Client: Which surface of the target does the binder cover?

Consultant: A patch of helices, loops and strands, mixing charged and hydrophobic side chains, on a putative GAF sensor protein from Eubacteriales, possibly just one domain of it. The structures here are modelled, so every binding effect is a prediction rather than a measurement.

Client: The target sequence is: MDKLLVKQMEALITKEDWLITNLSNASALLWSELQDINWAGFYLIRDGELVLGPFQGKVACTHIALGKGVCGTAAVEDSTKRIENVHDFPGHIACDSASNSEIVIPIHSSKGTVVGVLDIDSPLFGRFSVEDQEILEDIVKIVEKAFD

The starting antibody Fv, numbered sequentially along each chain, is: VH: EVKLHQSGAELVNPGASVKISCKAPGYTSDSDNMEWVKQRPGHGLEWIGEINLETGGTNYNEKFKDKATFTADTSSNTAYMQLSSLTSDDSAVYYCAKNSARYWGQGTTVTVSS VL: DIELTQSPSSMYASLGERVTITCKASQDVQVGVNWFQQKPGKSPKTLIYHASNLMDGVPSRFSGSGSGQDYSLIISSLEFEDMGIYYCLQIWNKPRTFGGGTKLELK

This is the structural model for those sequences.
């Protein structure tokens, strides 16, 4: 994963644009620049659960309970989940049976509260390296600008 | 079933530094943050911060960012916390914890001689 | 920082009694609450995570419930080994914060 992606995302996200516009373009950039992924997008916290936001890929689960699945666990624990094999994750929610690895990164408001997650899936096992996680966490810090 | 092993008790002089270790066993499928917690009698428990054992990324409680420094040795699954400029207020039991505080180390007692 | 208020701060209960310990957060913590037990001179032992999930090896007499700002730990039938101090911990936001503890003593 190229660190240039961080600069591309920084140039793409504007505080003045509507949140949905920024997240739609962020999803499209990740989709176009990342190899060997089959889903990239966002879930946003609404009314006490994760609700599907802008994304690229096949149709997905529309609602995920906090504390459930990889996304729900990352959100409630406020921690990145980098999963080498989704089939080994207790309580995994299989929205796309072709996915074998996943990374989920919580997104914070300016007040530090979790407002959603970035979710990226791959049909490969172990697709997301330690270096990939570091870059994607930097990406999420940029995306957080769109939330206030 | 994650057993965390911490280094032994420390008796140290005021103004010195101390380094505490916490070793996690084996591989897990989750992202790996090691957390650090301070417990003093009469002051309850305080979260110091965390370090990712794989990326080295850190997150400090603002109250401790000038007191504690985290490092990690990925090859041995060991996290370290260094406490600097020790005072009597730093005398406490320090715990490491993992998987969002689902698993706890046995604790390391630090005593700063007055 | 999110403040957690536990009630009661201490209590006496008899063997076989149902015990309820509460934890109130200063803001919504979205089921991001763990409960742990600490015995004198021992390290913490987590009993419940994500408000209601029982850790492996924890007896089924322990349960957790709640949402939003209000959470409870329940011991359905108190046993002698349940003596100790019980804490709630919120994991929803950082810094993570702890309740003040509830000391449980047998009559």
């Amino acid at each position: 994963m190229d660190k240039l992606l961080v600069k591309q995302m920084e140039a793409l996200i504007t505080k003045e644009d509507w949140l949905i516009t920024n997240l739609s373009n962020a999803s499209a950039l990740l989709w176009s620049e990342l190899q060997d992924i089959n889903w990239a997008g966002f879930y946003l916290i609404r009314d006490g659960e994760l609700v599907l936001g802008p994304f690229q890929g096949k149709v997905a689960c529309t609602h995920i309970a906090l504390g459930k699945g990889v996304c729900g666990t990352a959100a409630v624990e406020d921690s990145t989940k980098r999963i080498e094999n989704v089939h080994d994750f207790p309580g995994h929610i299989a929205c796309d049976s072709a996915s074998n690895s996943e990374i989920v990164i919580p997104i914070h408001s300016s007040k530090g509260t979790v407002v959603g997650v970035l979710d990226i899936d791959s049909p490969l096992f172990g697709r997301f390296s330690v270096e990939d996680q570091e870059i994607l966490e930097d990406i999420v810090k940029i995306v957080e600008k769109a939330f206030d | 079933e994650v057993k965390l092993h911490q280094s032994g008790a420390e008796l140290v002089n005021p103004g010195a530094s101390v380094k505490i270790s916490c070793k996690a066993p084996g591989y897990t499928s989750d992202s790996d943050n090691m957390e650090w917690v301070k417990q003093r009698p009469g002051h309850g428990l305080e979260w110091i911060g965390e370090i990712n054992l794989e990326t080295g990324g850190t997150n400090y409680n603002e109250k401790f960012k000038d007191k504690a420094t985290f490092t990690a040795d990925t090859s041995s699954n060991t996290a370290y916390m260094q406490l600097s400029s020790l005072t009597s207020d730093d005398s406490a039991v320090y715990y490491c914890a993992k998987n969002s505080a689902r698993y706890w180390g046995q604790g390391t007692t630090v005593t700063v001689s007055s | 920082d999110i403040e957690l208020t536990q009630s009661p701060s201490s209590m006496y209960a008899s063997l076989g009694e149902r015990v309820t310990i509460t934890c109130k957060a200063s803001q919504d913590v979205q089921v991001g609450v763990n409960w742990f037990q600490q015995k004198p001179g021992k390290s913490p032992k987590t009993l419940i995570y994500h408000a209601s999930n029982l850790m492996d090896g924890v007896p089924s007499r322990f349960s957790g419930s709640g949402s939003g700002q209000d959470y409870s730990l329940i011991i359905s039938s108190l046993e002698f080994e349940d003596m100790g101090i019980y804490y709630c911990l919120q994991i929803w936001n950082k810094p993570r914060t702890f309740g003040g503890g509830t000391k449980l003593e047998l009559k």

The first step is heavy-chain N52H plus light-chain V31Y+H50Y. N52 in CDR-H2 grazes target Q133, V31 in CDR-L1 rests on L66, and H50 in CDR-L2 lies against V76 and E77, hydrogen-bonding to the latter. Is this variant predicted to bind more strongly?

Consultant: No, it appears to bind far more weakly, with no reliable placement on the target. All three side chains grow, so crowding is plausible, but none can be singled out. The starting design remains the baseline.

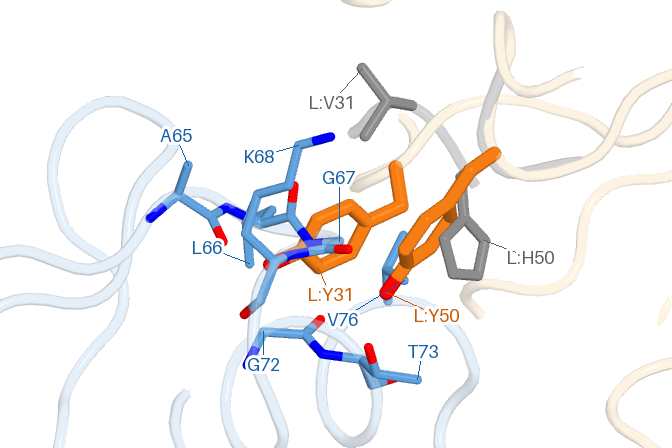
Light-chain V31Y and H50Y overlaid on the earlier pose near target L66, G67 and V76, with old side chains gray, new ones orange and target residues blue. Throughout, dashed lines are the polar contacts of just the one model drawn; the text counts only contacts that most of the models share.

Client: Light-chain N93 in CDR-L3 only brushes target D78, G112 and T113. Is predicted binding diminished with N93R?

Consultant: Yes, greatly. The modelled complex is too uncertain to show why arginine fares poorly in this setting, and N93 stays.

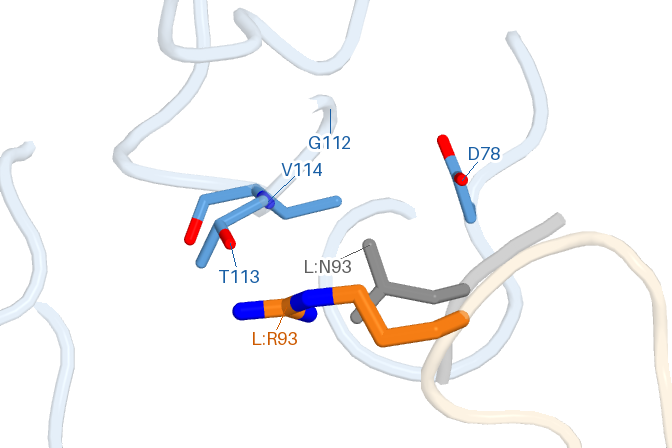
Light-chain N93R beside target D78, G112 and T113.

Client: Its neighbour, light-chain W92, nestles against target I45, L66, V76 and V114. How's binding affected by W92F?

Consultant: Negatively, by prediction. Phenylalanine keeps V76 and V114 and picks up T113, but loses I45 and L66. The smaller ring probably cannot span this hydrophobic patch, so W92 stays.

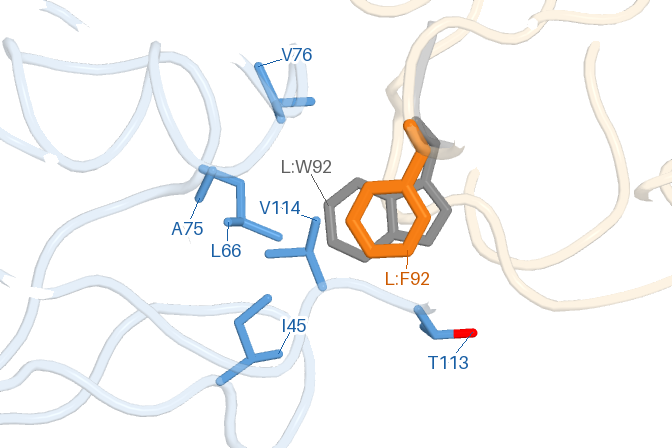
Light-chain W92F among target I45, L66, V76, T113 and V114.

Client: Heavy-chain E54 in CDR-H2 forms a salt bridge with target R82 and leans on V130. How does E54I change affinity?

Consultant: It is predicted to lower it sharply. Isoleucine still meets V130, but the salt bridge disappears, as does the contact of heavy-chain T55 with target Q133. Hydrophobic contact seems a poor substitute for the charge pair. E54 is retained.

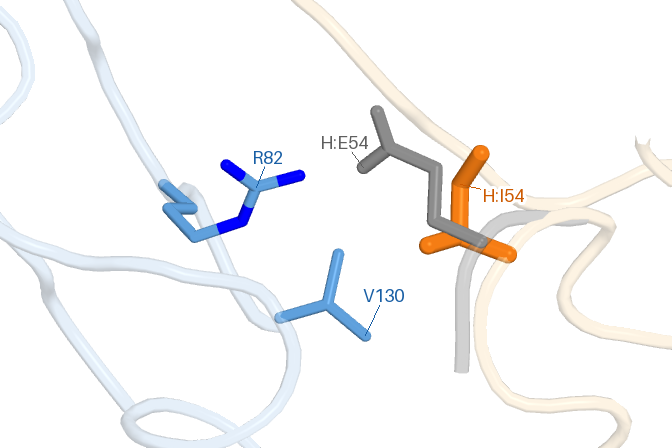
Heavy-chain E54I beside target R82 and V130.

Client: With the same contacts at stake, is heavy-chain E54D predicted to bind more strongly?

Consultant: No, it appears comparable. Aspartate keeps both the R82 salt bridge and the V130 contact, and heavy-chain S31 gains a backbone hydrogen bond with R82. Charge apparently matters more than length here. The baseline keeps E54.

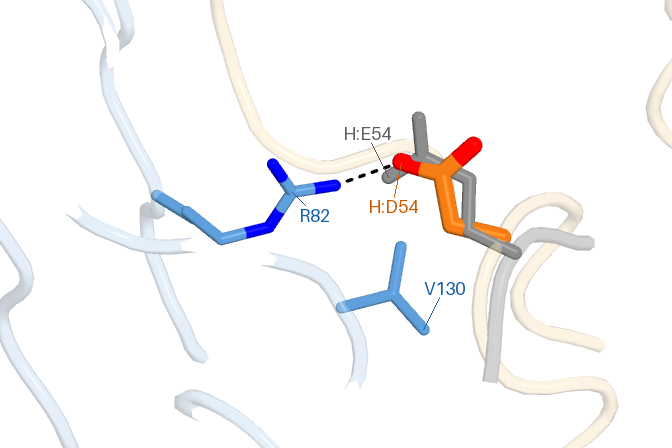
Heavy-chain E54D beside target R82 and V130.

Client: Next is heavy-chain S29F+T55N+S100N. S29 in CDR-H1 skims target R82, I83, E84 and D88; T55 sits against V130, Q133 and E134; S100 in CDR-H3 touches and hydrogen-bonds to E77. Is predicted binding diminished?

Consultant: Yes, severely, and no convincing arrangement emerges. Larger side chains may not fit where the serines sit, though any of the three mutations could be responsible. None is kept.

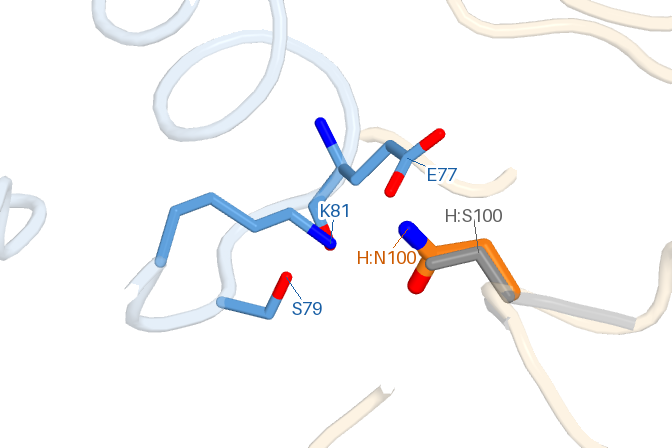
Heavy-chain S100N overlaid on the earlier pose near target E77, S79 and K81.

Client: Light-chain G32 in CDR-L1 just reaches target V76. How's binding affected by G32T?

Consultant: Very negatively in the prediction, which leaves the antibody's position unresolved. Glycine may leave room for V76, or permit a loop shape that branched threonine resists. It stays.

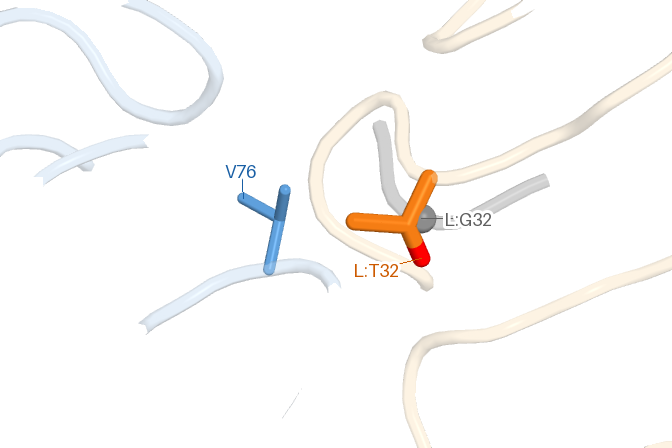
Light-chain G32T beside target V76.

Client: How does light-chain H50F change affinity, given that histidine's contact with target V76 and hydrogen bond to E77?

Consultant: It probably lowers it a great deal; the model finds no dependable fit. Phenylalanine offers a ring but cannot hydrogen-bond to E77. Tyrosine, present in the first step, also departs from histidine's size and polar geometry, so both may matter. H50 stays.

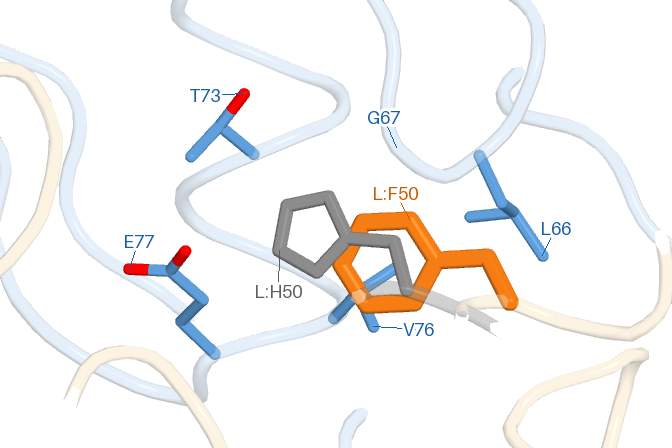
Light-chain H50F near target G67, T73, V76 and E77.

Client: Light-chain I91 in CDR-L3 presses against target E77. Is I91T predicted to bind more strongly?

Consultant: Yes, it appears to. Threonine hydrogen-bonds to the backbone of target V76, while light-chain W92 gains contact with A75 and light-chain R96 bonds to S79. A small hydroxyl-bearing side chain likely suits this polar spot better than a hydrocarbon. I91T joins the baseline.

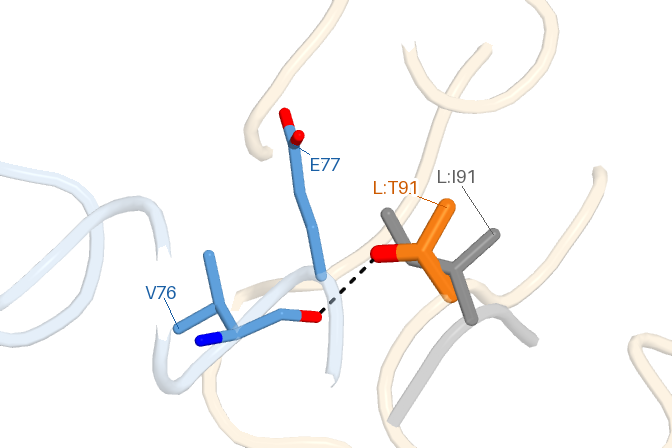
Light-chain I91T beside target V76 and E77.

Client: Heavy-chain S100 still hydrogen-bonds to target E77. Is predicted binding diminished with S100H?

Consultant: Yes, markedly. Histidine touches E77 and S79 and bonds to S79 and K81, but the serine's bond to E77 goes, as does that of light-chain R96 to S79. The ring may crowd its neighbours despite its new contacts. S100 is retained.

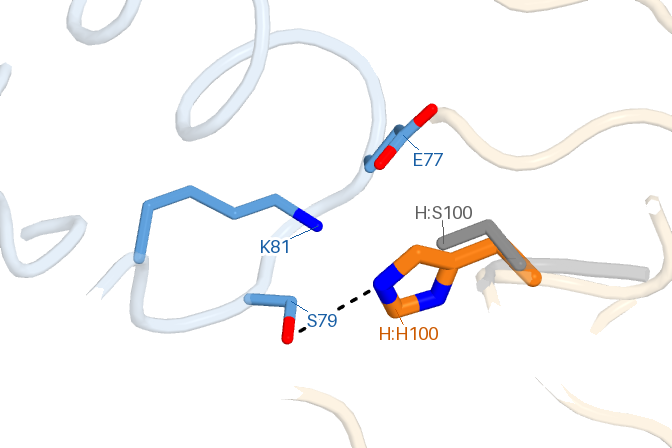
Heavy-chain S100H among target E77, S79 and K81.

Client: Now heavy-chain E54L plus light-chain G32E+R96Q. E54 pairs with target R82, G32 lies by V76, and R96 in CDR-L3 bonds to S79 and the E77 backbone. How's binding affected?

Consultant: Very negatively, as modelled, with no trustworthy complex. Losing the acid and replacing the glycine both echo earlier setbacks, so the part played by R96Q is unknown. The baseline holds.

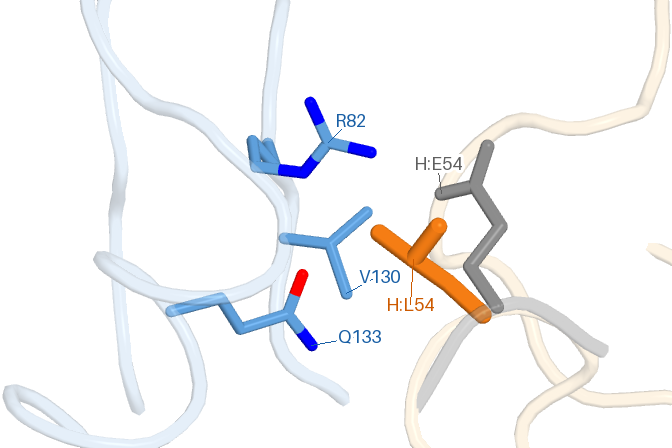
Heavy-chain E54L overlaid on the earlier pose near target R82, V130 and Q133.

Client: How does heavy-chain E54V plus light-chain V31R+G32M change affinity? E54 has its salt bridge, V31 now only grazes target L66 and V76, and G32 brushes V76.

Consultant: It probably lowers it steeply, and the binding geometry is again uncertain. Valine cannot pair with R82, and long side chains may overfill the space beside CDR-L1, but the effects cannot be separated. None is carried forward.

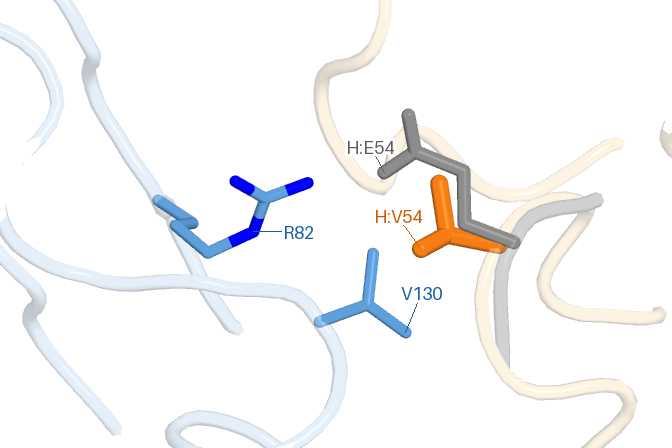
Heavy-chain E54V overlaid on the earlier pose near target R82 and V130.

Client: Take heavy-chain T55S plus light-chain T91I+K94R. T55 contacts target V130, Q133 and E134; T91 bonds to the V76 backbone; K94 in CDR-L3 rests on D78 and bonds to its backbone. Is this predicted to bind more strongly?

Consultant: No, it appears far weaker. R94 adds a salt bridge with D78, and light-chain N53 bonds to target K68. However, S55 retains only a faint touch on E134, I91 lacks the backbone bond, W92 loses I45 and A75, and R96 loses S79. Together these losses seem to outweigh the gains, and the baseline stands.

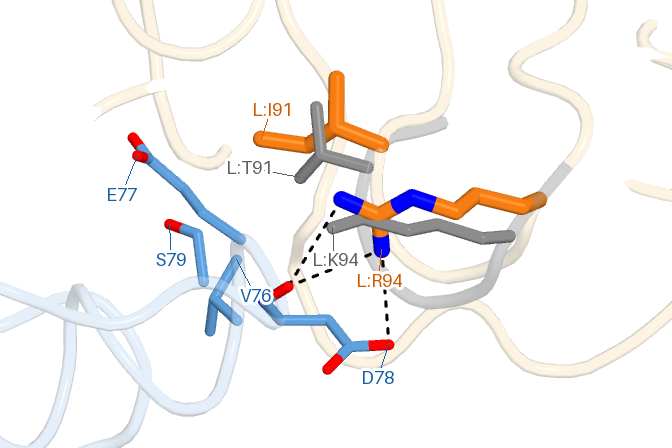
Light-chain K94R and T91I along target V76, E77, D78 and S79.

Client: Consider heavy-chain E54D+S100G plus light-chain N93R. E54 pairs with target R82, S100 bonds to E77, and N93 skims D78, G112 and T113. Is predicted binding diminished?

Consultant: No; it is enhanced, and all three enter the baseline. D54 keeps the salt bridge, G100 hardly meets E77, and R93 hydrogen-bonds to target T113 and the K111 backbone. Heavy-chain S29 gains a backbone bond with E84 and light-chain N53 bonds to K68, though T55 loses V130 and R96 loses S79.

On the starting design, E54D alone looked neutral and N93R alone much worse. Perhaps G100 or the inherited T91 lets the antibody settle so that arginine fits, but no single mutation can take the credit.

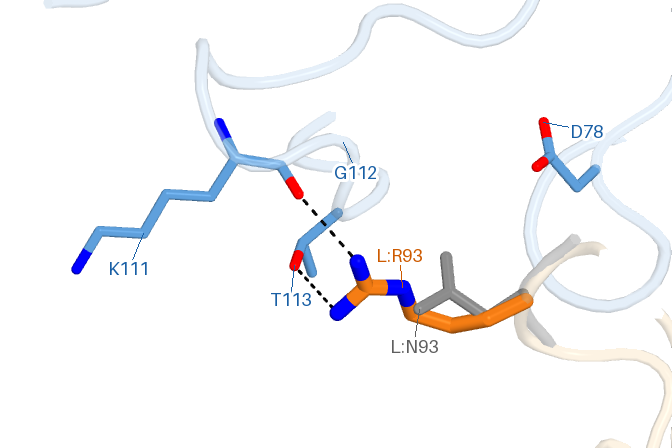
Light-chain N93R beside target D78, K111, G112 and T113.

Client: Heavy-chain G100 has that faint contact with target E77. How's binding affected by G100L?

Consultant: Very negatively, by prediction. Leucine lies against E77, but heavy-chain S31 loses its backbone bond with R82, and heavy-chain D32 and R102 no longer sit close to E77 and K81, respectively. Even though those pairings are between like charges, their loss suggests that bulk displaces the heavy chain. G100 stays.

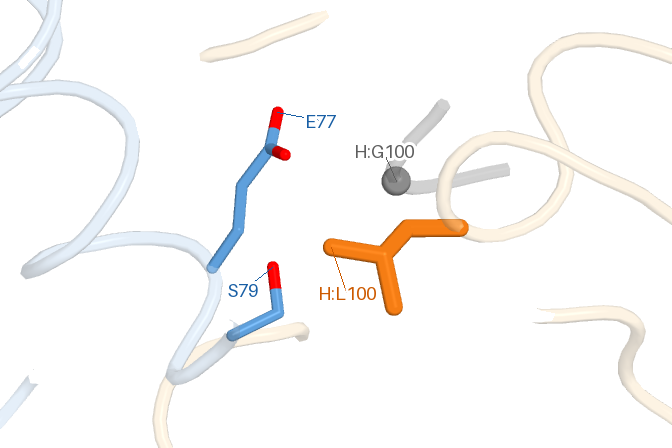
Heavy-chain G100L beside target E77 and S79.

Client: Light-chain T91 bonds to the target's V76 backbone. How does T91I alone change affinity?

Consultant: It probably lowers it. Isoleucine returns to resting on E77 without that bond, supporting the hydroxyl's value in this setting too. T91 stays.

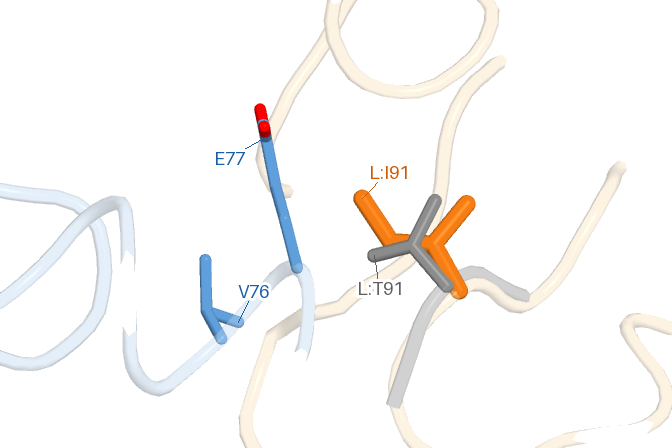
Light-chain T91I beside target V76 and E77.

Client: Which design comes out best?

Consultant: The one with heavy-chain E54D+S100G and light-chain I91T+N93R. It has a confidently modelled interface and is predicted to bind far better than the start.

Its sequence is: VH: EVKLHQSGAELVNPGASVKISCKAPGYTSDSDNMEWVKQRPGHGLEWIGEINLDTGGTNYNEKFKDKATFTADTSSNTAYMQLSSLTSDDSAVYYCAKNGARYWGQGTTVTVSS VL: DIELTQSPSSMYASLGERVTITCKASQDVQVGVNWFQQKPGKSPKTLIYHASNLMDGVPSRFSGSGSGQDYSLIISSLEFEDMGIYYCLQTWRKPRTFGGGTKLELK

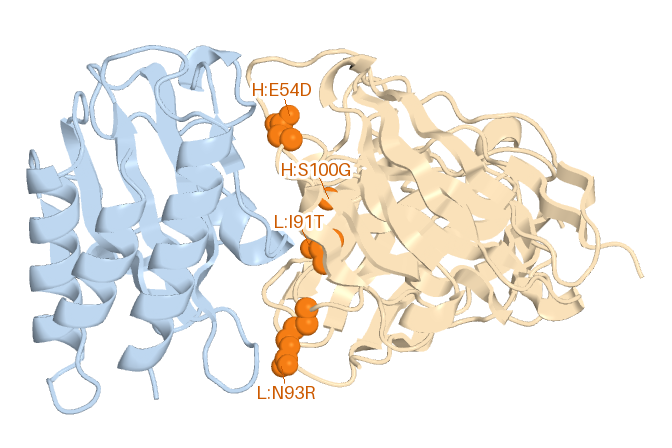
The whole final complex, with the target pale blue, the binder pale orange and side chains that differ from the start as orange spheres.

Client: What does this target want from a binder?

Consultant: The predictions favor polar partners around target V76 to D78: a hydroxyl at light-chain 91 for the V76 backbone, and histidine at light-chain 50 for E77. Light-chain K94 and R96 also bond to this stretch of backbone, and heavy-chain R102 pairs with E77, though none is tested alone. Target R82 calls for an acid at heavy-chain 54, and the hydrophobic patch around I45, V76 and V114 is better served by tryptophan than phenylalanine at light-chain 92. Arginine at light-chain 93 is favored only in the combination described.

They also favor glycine at light-chain 32 and glycine or serine at heavy-chain 100. Avoid bulk at those two positions, hydrophobic replacements for the acid, and side chains that give up the hydrogen bonds at light-chain 50 and 91.